Nanobody designs against a bacterial universal stress protein

The target is a universal stress protein from Bacteria, and the sequence shown may be one domain of it.

Target sequence: MKIDIQLVLAPIDFSDQANVVIEWATHMAEEHSSKILLLHVYHLPVEFQQLEGAYLPPDFWSNVKKEAEQQLATHSQQIRKHEVEVETLVREGYPATVIVEEAERQRADLIVIGTHGHTGLKHLLLGSIAERVVRTAPCPVLTVKGS

Starting nanobody sequence: QVQLVESGGGLVQAGGSLRLSCAVSGRTSNVFLLGWFRQAPGKEREFVAGIFVRSGRTYVADSAKGRFTISRDNAKNSVYLQMDSLKPEDTALYYCAALDGEFDESRGVYGYKFYWGQGTQVTVSS

Structure prediction before any mutation:
């Protein structure tokens, strides 16, 4: 059997499920001496928006992005404790689309993804993002269930 | 959903100080930013200051920098706005706000939604 996993792509949100995704991705990377790419995908408006009559300053959404980057950096520190090489990536767009595009661009050998995201729709077997990734990914997908 | 109740407004002379409080209750699991907006008569509601729930990092609008400080007490589920060196142009109705980052499954993106308190009046006399 010649399955070679050099790069694990681990898309995460900042829900409780992120820890389970990180645990499984780290385990797979330890077993195969792989590098991990932690990915967070979000959608920010390109321009300033008034929400319900509220004015937002020009740098409001860039500050939201900075918070996401800081949270992702915190998670990468957990991975480095296991002596696994990790890089972080924050992208804007539709999560399922960006995950598949990044897996192709980076030539990921495995995607590790949670079955449910931030909403925690517990009555569904598989959340809409994970379902779309499984259908369209260029590589194997390991879906993990949180508790 | 998240519930927000402001208090601490009132009448103060220019140069004085006030501390606004916001009691935060209800469903908060998706809230990633808590903060304050204000609306002066005849003007649009504008951002004043915010605090990111997970990191504690603060973000203060230019008009309030150096004068206003936002803080949070997790044990009391409260957010505070300390307002120093108050000016008559700070007169406004001050709203506590929560920015909810709920993921919109139908669009595949985070759907940002603000929740608002009822407001507390701050009046600064010259």
């Amino acid at each position: 059997m010649k399955i070679d996993i050099q790069l694990v792509l681990a898309p995460i949100d900042f829900s409780d499920q992120a820890n389970v995704v990180i645990e499984w991705a780290t385990h797979m990377a330890e077993e195969h001496s792989s590098k991990i790419l932690l990915l967070h995908v979000y959608h920010l408006p390109v321009e300033f928006q008034q929400l319900e009559g509220a004015y937002l300053p020009p740098d409001f959404w860039s500050n939201v992005k900075k918070e996401a980057e800081q949270q992702l950096a915190t998670h990468s520190q957990q991975i480095r404790k296991h002596e696994v090489e990790v890089e972080t990536l924050v992208r804007e767009g539709y999560p399922a689309t960006v995950i598949v595009e990044e897996a192709e661009r980076q030539r990921a050998d495995l995607i590790v993804i949670g079955t449910h995201g931030h909403t925690g729709l517990k009555h569904l077997l598989l959340g809409s993002i994970a379902e779309r990734v499984v259908r369209t990914a260029p590589c194997p997908v390991l879906t993990v269930k949180g508790s | 959903q998240v519930q927000l109740v402001e208090s601490g407004g009132g009448l103060v002379q220019a140069g004085g100080s006030l501390r606004l409080s916001c009691a935060v209750s209800g469903r908060t699991s998706n809230v990633f930013l808590l903060g304050w907006f204000r609306q002066a008569p005849g003007k649009e509601r504008e951002f004043v200051a915010g605090i990111f729930v997970r990191s504690g990092r603060t973000y203060v609008a230019d008009s309030a920098k150096g004068r206003f400080t936002i803080s949070r007490d997790n044990a009391k589920n409260s957010v505070y706005l300390q307002m120093d060196s108050l000016k008559p142009e700070d007169t406004a109705l001050y709203y506590c706000a929560a920015l909810d980052g709920e993921f919109d499954e139908s669009r595949g993106v985070y759907g940002y939604k603000f929740y608002w308190g009822q407001g507390t009046q701050v009046t600064v006399s010259s």

The structures and binding outcomes described here all came from a structure prediction model, and none was measured in the laboratory. Residues are numbered sequentially along each chain as shown.

The first design carried R54S in CDR2 and G108E and Y112F in CDR3. In the starting nanobody, R54 hydrogen-bonded to the target's Q71 and to the backbone of its F14, G108 only grazed Y94 and P95, and Y112 packed against W61. Introduced into the binder together, the three replacements gave a predicted affinity that was conserved, so the starting sequence remained the parent sequence. S54 kept only packing on Q71, while E108 formed a salt bridge with the target's R132 and F112 reached V64 as well as W61. The new contacts may simply have offset the hydrogen bonds lost with the arginine.

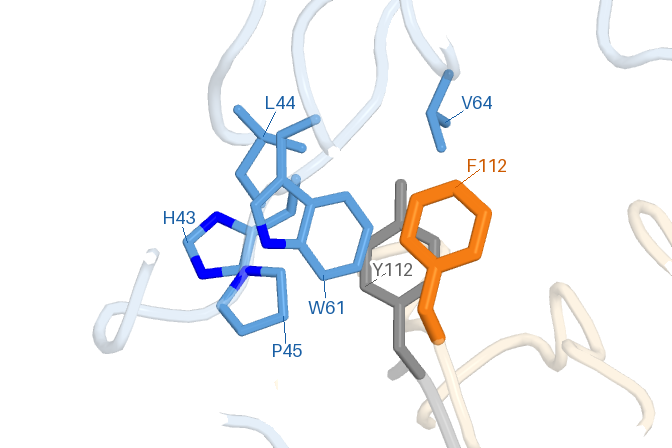
Close-up of Y112F, with the old side chain in gray, the new one in orange and the target's H43, L44, P45, W61 and V64 in blue. Here and below, any dashes link polar atoms that lie close in one sampled model; the text goes by what most predictions agree on, which may be fewer bonds.

The next design combined N30G in CDR1 with G101Y and E105P in CDR3. Neither N30 nor G101 had a steady contact with the target, and E105 brushed only T119 and S128. The triple variant's engagement with the target likely remained steady, and the parent sequence did not change. Y101 made only glancing contact with the target's D13 and H40, and P105 made no lasting contact. With so little gained or lost at these positions, an even result is unsurprising.

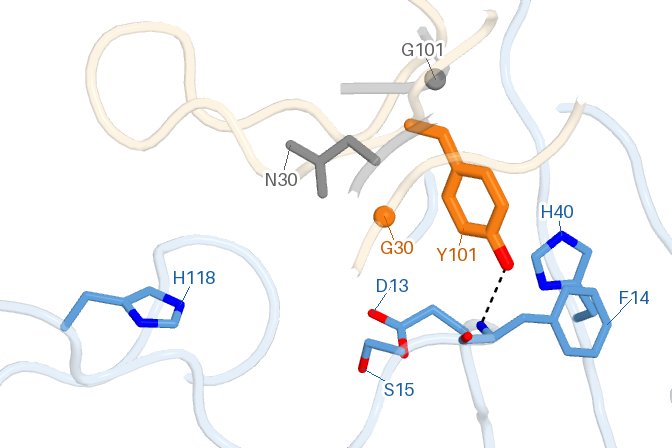
Close-up of G101Y and N30G, showing the target's D13, F14, S15, H40 and H118.

S55D in CDR2 and F103N in CDR3 came next. S55 hydrogen-bonded to the target's E67, and F103 packed on I129. The pair was worth a look, because it didn't move predicted binding to the target; the parent sequence again stood. D55 placed a negative charge near that of E67, and N103 had only slight contact with I129. The binder also settled in a somewhat different position, where F32 gained packing on the target's A68 and Q71. Those gains may have covered the cost of the like charges.

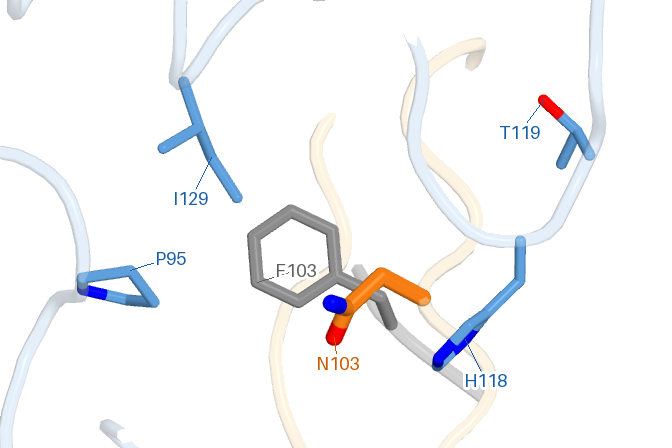
Close-up of F103N, showing the target's P95, H118, T119 and I129.

Another design brought together F52L in CDR2 and L99I and Y112H in CDR3. F52 packed on the target's N63, V64 and E67, L99 on F60, and Y112 on W61. Tagged F52L, L99I and Y112H, the binder was predicted to bind the target far less readily, and the parent sequence was kept. The model could not settle on a placement for this variant, so its contacts cannot be read. One plausible factor is the loss of aromatic surface at 52, together with a more polar ring at 112, but the three changes were not separated.

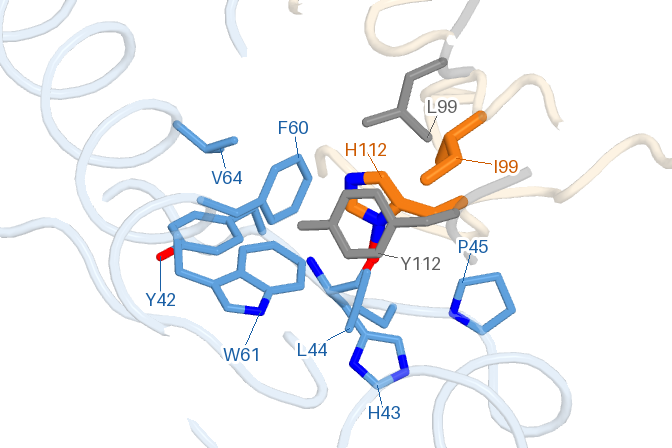
Close-up of Y112H and L99I, showing the target's Y42, H43, L44, P45, F60, W61 and V64.

R54S and Y112F then returned to the starting sequence, this time with D100V in CDR3 and without G108E. R54 and Y112 had the contacts described above, while D100 had no steady contact with the target. Introduced into the binder, this trio gave a predicted affinity that was greatly improved, and all three replacements were carried forward in a new parent sequence. F112 now packed on the target's Y42, L44, W61 and V64, and the backbones of S54 and V53 hydrogen-bonded to E67. Phenylalanine, lacking tyrosine's hydroxyl, probably suits this largely hydrophobic patch. V100 still touched nothing steadily, so the contacts don't show what it contributed.

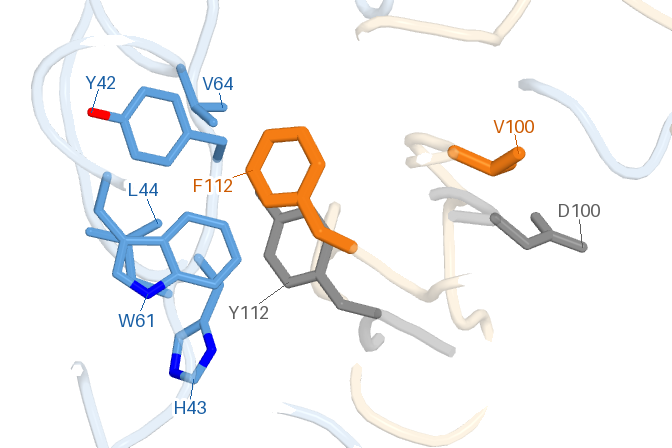
Close-up of Y112F and D100V, showing the target's Y42, H43, L44, W61 and V64.

On that parent sequence, the next design placed R27Y in CDR1 and G111A and F114K in CDR3. R27 and G111 had slight contact with the target's H118 and H43 respectively. F114 packed on L51, L56 and F60, and its backbone hydrogen-bonded to E52. The R27Y, G111A and F114K variant's engagement with the target likely faded sharply, and the parent sequence was retained. K114 barely met E52 and A54, while Y27 had no steady contact and A111 stayed close to H43. A charged lysine is probably a poor substitute for an aromatic ring against leucine and phenylalanine, though the other changes may have added to the loss.

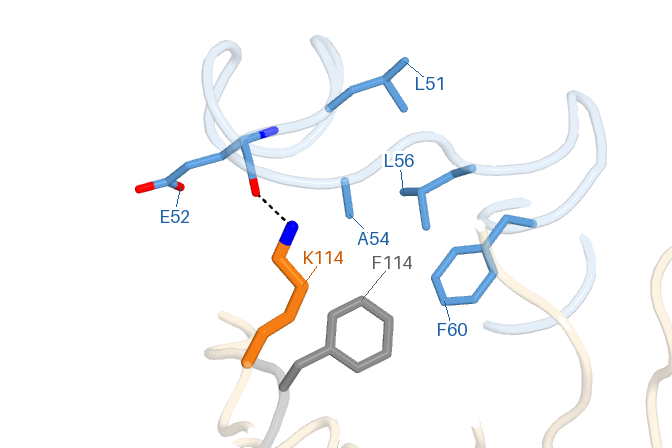
Close-up of F114K, showing the target's L51, E52, A54, L56 and F60.

S54N in CDR2 was paired with V109Y in CDR3. S54 packed on the target's Q71 and hydrogen-bonded to E67 through its backbone; V109 packed on H43, Y94 and P95. The pair was worth a look, because it impaired predicted binding to the target, and neither replacement was adopted. N54 gained a hydrogen bond to Q71 but lost the backbone bond to E67, as did V53. Y109 no longer packed on P95. The larger side chains may have disturbed an arrangement that suited smaller ones.

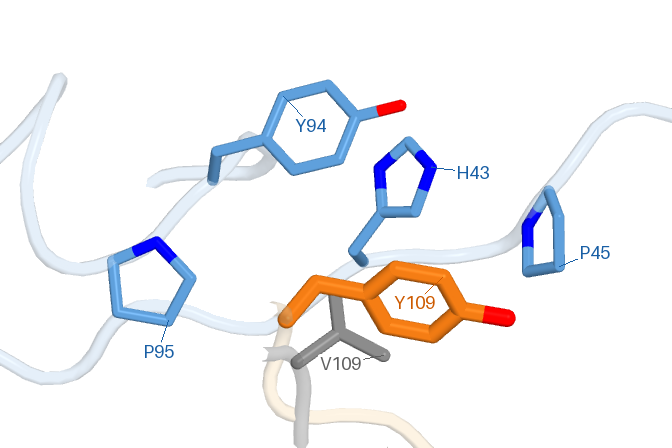
Close-up of V109Y, showing the target's H43, P45, Y94 and P95.

The following design had V31T in CDR1 and F103I in CDR3. V31 lightly touched the target's Q71, and F103 packed on H118 and I129. Tagged V31T and F103I, the binder was predicted to bind the target more readily, and both replacements joined the parent sequence. The backbone of T31 hydrogen-bonded to Q71. I103 kept its packing on I129, while H118 was now met by N30 through a hydrogen bond and by E102 through packing. E105 also gained a backbone hydrogen bond to S128. Isoleucine at 103 is a natural hydrophobic partner for I129, but the two replacements' shares in the gain are unknown.

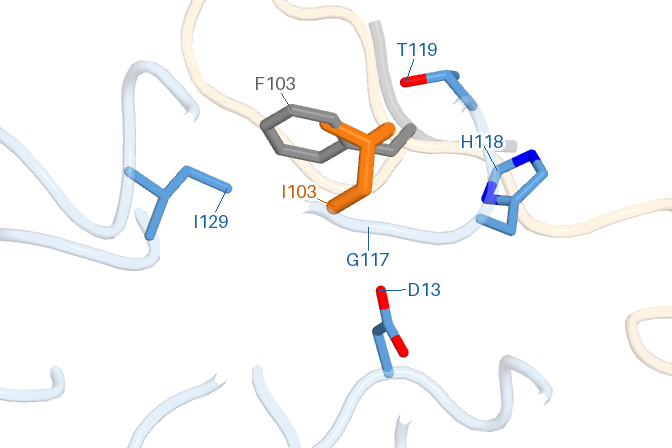
Close-up of F103I, showing the target's D13, G117, H118, T119 and I129.

V53I and S55T in CDR2 were then joined by L99I in CDR3. V53 hydrogen-bonded to the target's E67 through its backbone, S55 hydrogen-bonded to E67 and packed on Q70, and L99 packed on F60 and V64. Introduced into the binder, the trio gave a predicted affinity that was compromised, so the parent sequence stayed in place. I53 and T55 preserved their predecessors' contacts, whereas I99 lost V64, and R57 lost its hydrogen bond to the backbone of N63. These modest differences do not clearly explain the result.

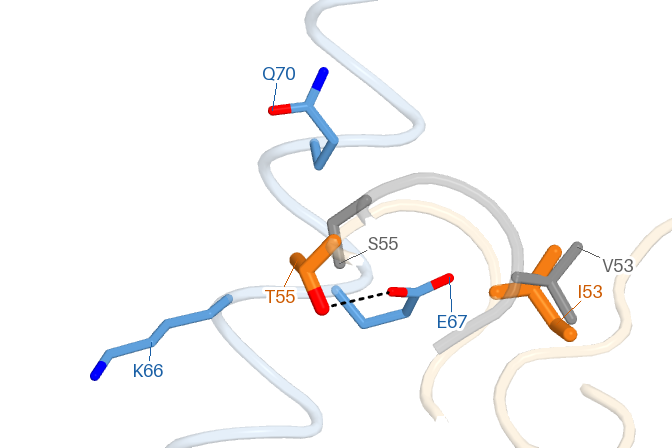
Close-up of S55T and V53I, showing the target's K66, E67 and Q70.

F52P in CDR2 and F114W in CDR3 formed the next design. F52 packed on the target's N63, V64 and E67; F114 packed on L51 and L56 and hydrogen-bonded to E52 through its backbone. The F52P and F114W variant's engagement with the target likely faded severely, and the parent sequence was unchanged. No reliable placement emerged, leaving the new contacts unknown. Proline cannot replace the aromatic surface of F52, and tryptophan may be too bulky at 114, but either change could have been responsible.

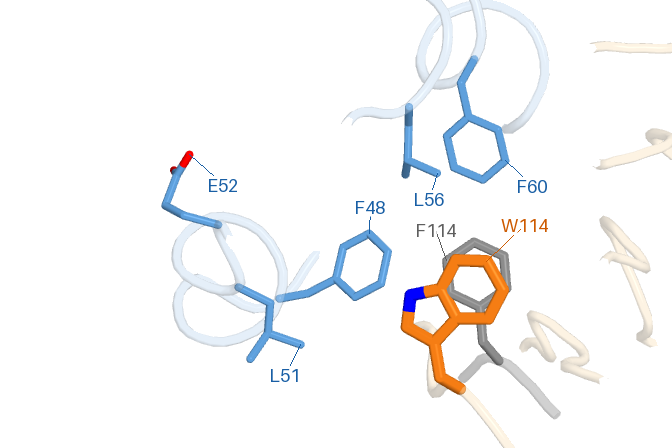
Close-up of F114W, showing the target's F48, L51, E52, L56 and F60.

F32L in CDR1 was combined with E105V and G108L in CDR3. F32 packed on the target's F14, E67 and A68. E105 packed on G127 and formed several hydrogen bonds with S128, while G108 lay lightly against P95, S128 and I129. The combination was worth a look, because it strongly impaired predicted binding to the target; the parent sequence held. L32 retained only faint contact with V64 and E67, V105 had no steady contact, and L108 packed on S128. Valine cannot make the side-chain hydrogen bonds of glutamate, which probably contributed alongside the lost aromatic packing.

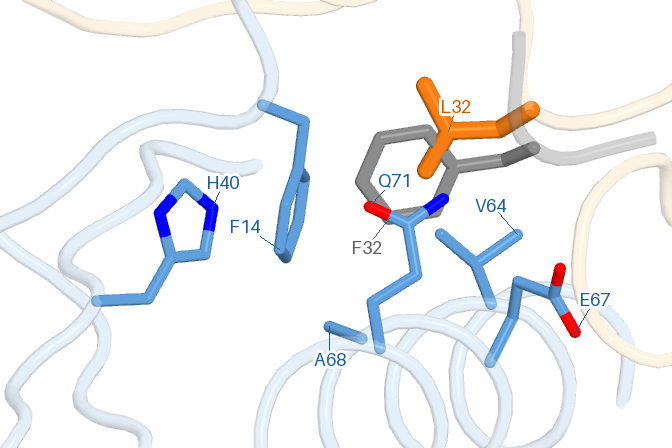
Close-up of F32L, showing the target's F14, H40, V64, E67, A68 and Q71.

The next replacements were R57Y in CDR2 and E102T and F112Y in CDR3. R57 hydrogen-bonded to the target's N63 and packed on K66, E102 packed on H118, and F112 packed on Y42, W61 and V64. Tagged R57Y, E102T and F112Y, the binder was predicted to bind the target less readily, and none of them was kept. Y57 packed on N63 without the hydrogen bonds, and T102 lost H118. Y112 retained the packing of F112, so the visible losses lay mainly at the other two positions, where long polar side chains had been removed.

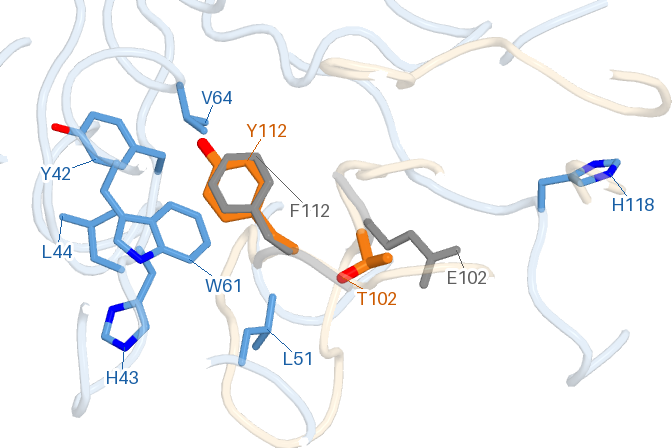
Close-up of F112Y and E102T, showing the target's Y42, H43, L44, L51, W61, V64 and H118.

Y59K in CDR2 was introduced with E105S and F114R in CDR3. Y59 packed on the target's P57, D59 and F60 and hydrogen-bonded to D59. E105 was anchored at S128, and F114 packed on L51 and L56. Introduced into the binder, the three replacements gave a predicted affinity that was badly compromised, and the parent sequence was kept. The model found no dependable placement. Exchanging two aromatic rings for positive charges beside hydrophobic residues is a likely source of trouble, although the share due to E105S is unknown.

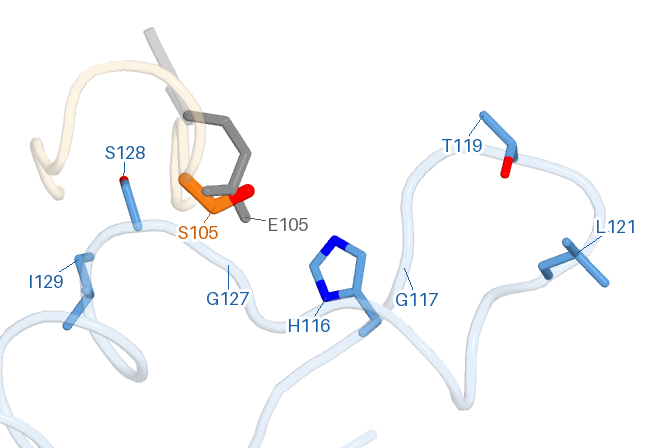
Close-up of E105S, showing the target's H116, G117, T119, L121, G127, S128 and I129.

Two neighboring CDR3 positions changed in the next design, Y110H and G111A. Y110 packed on the target's D13, H40 and Y42, its side chain hydrogen-bonded to the backbone of D13, and its backbone paired with that of H43. G111 just touched H43. The Y110H and G111A variant's engagement with the target likely faded, and the parent sequence remained. H110 kept the backbone pairing and the packing on D13 and H40, but lost the side-chain hydrogen bond and Y42. A111 still sat near H43. The smaller histidine ring probably covered less of the target.

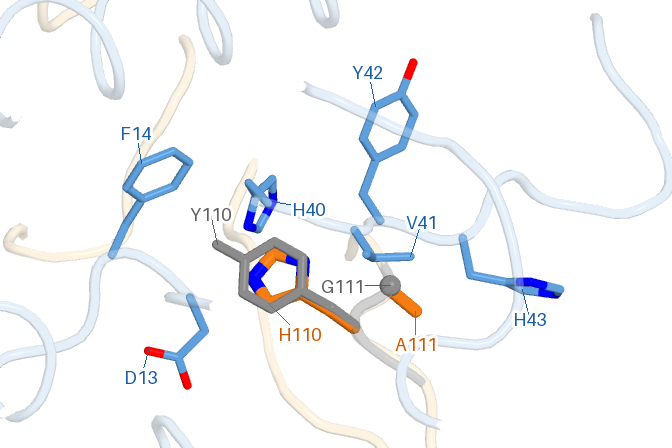
Close-up of Y110H and G111A, showing the target's D13, F14, H40, V41, Y42 and H43.

L99V and Y110N, both in CDR3, followed. L99 packed on the target's F60 and V64, and Y110 had the contacts just described. The pair was worth a look, because it greatly impaired predicted binding to the target, and the parent sequence was not altered. V99 had only weak contact with F60. N110 hydrogen-bonded to the backbone of V41 and kept the backbone pairing with H43, but its packing on D13, H40 and Y42 was gone. Two smaller side chains probably left too little contact surface.

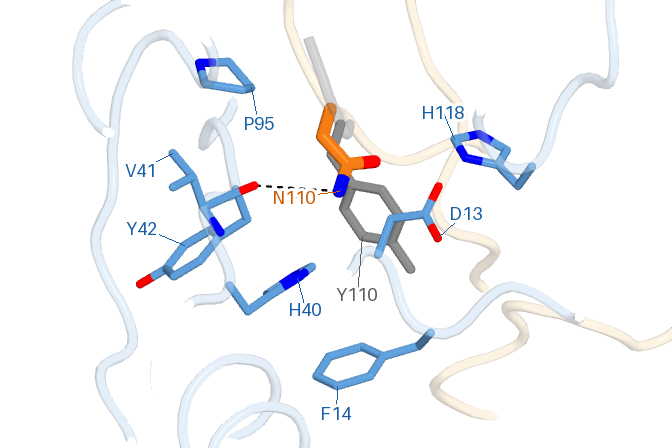
Close-up of Y110N, showing the target's D13, F14, H40, V41, Y42, P95 and H118.

S29D in CDR1 was combined with E105Y and F112L in CDR3. S29 lightly touched the target's F14 and D16, E105 hydrogen-bonded to S128, and F112 packed on Y42, W61 and V64. Tagged S29D, E105Y and F112L, the binder was predicted to bind the target far less readily, and the parent sequence was preserved. D29 had no steady contact, Y105 packed on H118 instead of bonding to S128, and L112 kept Y42 but lost W61 and V64. Losing the aromatic ring at 112 and the acidic group at 105 may both have mattered.

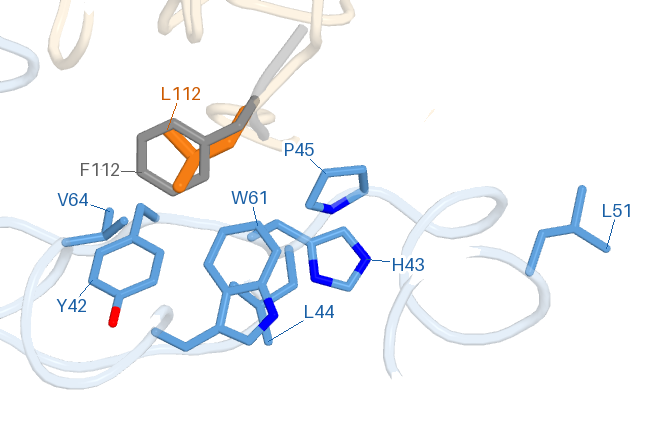
Close-up of F112L, showing the target's Y42, H43, L44, P45, L51, W61 and V64.

Y59L in CDR2 and V109I in CDR3 made up another design. Y59 packed on the target's P57, D59 and F60 and hydrogen-bonded to D59; V109 packed on H43, Y94 and P95. Introduced into the binder, the pair gave a predicted affinity that was conserved, and the parent sequence was left as it was. L59 gave up both contacts with D59 but still packed on P57 and F60, and I109 kept all of V109's packing. The retained hydrophobic contact may have been enough to compensate.

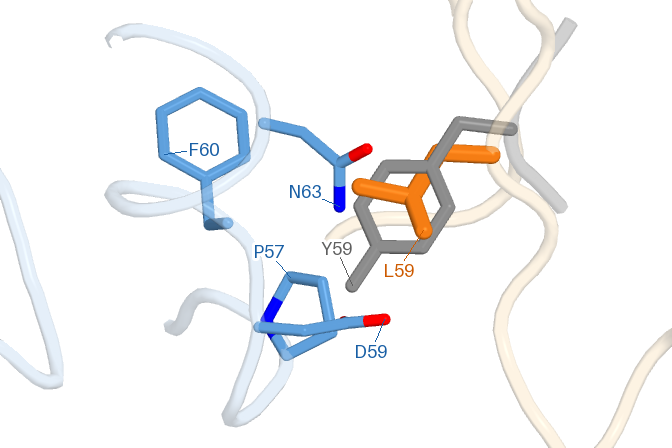
Close-up of Y59L, showing the target's P57, D59, F60 and N63.

The best design overall was therefore the starting nanobody with V31T, R54S, D100V, F103I and Y112F, and its predicted binding was far better than that of the start.

Final nanobody sequence: QVQLVESGGGLVQAGGSLRLSCAVSGRTSNTFLLGWFRQAPGKEREFVAGIFVSSGRTYVADSAKGRFTISRDNAKNSVYLQMDSLKPEDTALYYCAALVGEIDESRGVYGFKFYWGQGTQVTVSS

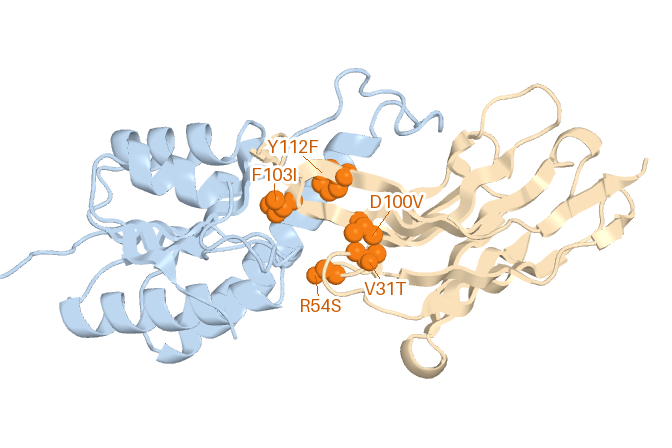
The whole final complex, with the target in pale blue, the binder in pale orange and the side chains that differ from the start as orange spheres.

For this target, the predictions favor a broad hydrophobic and aromatic interface bordered by specific polar contacts. Binder position 112 favors phenylalanine over Y42, W61 and V64; tyrosine can make the same packing, while histidine and leucine appeared only in much weaker combinations. Phenylalanine is also favored at 32, 52 and 114, where every replacement came in a combination with a large predicted loss. Leucine at 99 is the safer choice for F60 and V64. Position 110 favors tyrosine, which joins packing on D13, H40 and Y42 to a hydrogen bond with the D13 backbone. Position 59 is more tolerant, since leucine was accepted alongside V109I.

At the edges, the predictions favor glutamate at 105 once it is anchored to S128, arginine at 57 near N63, and a small residue at 54 that leaves the backbone contact with E67 intact. A compact aliphatic residue suits 109, and isoleucine at 103 matches I129. What to avoid is chiefly lysine or arginine at 114, loss of aromatic surface at 32 or 52, and loss of the S128 hydrogen bonds. Because the replacements were made in groups, these are preferences rather than proven single-residue effects. The benefit of D100V remains especially uncertain: it appeared in a much improved combination but had no steady contact with the target.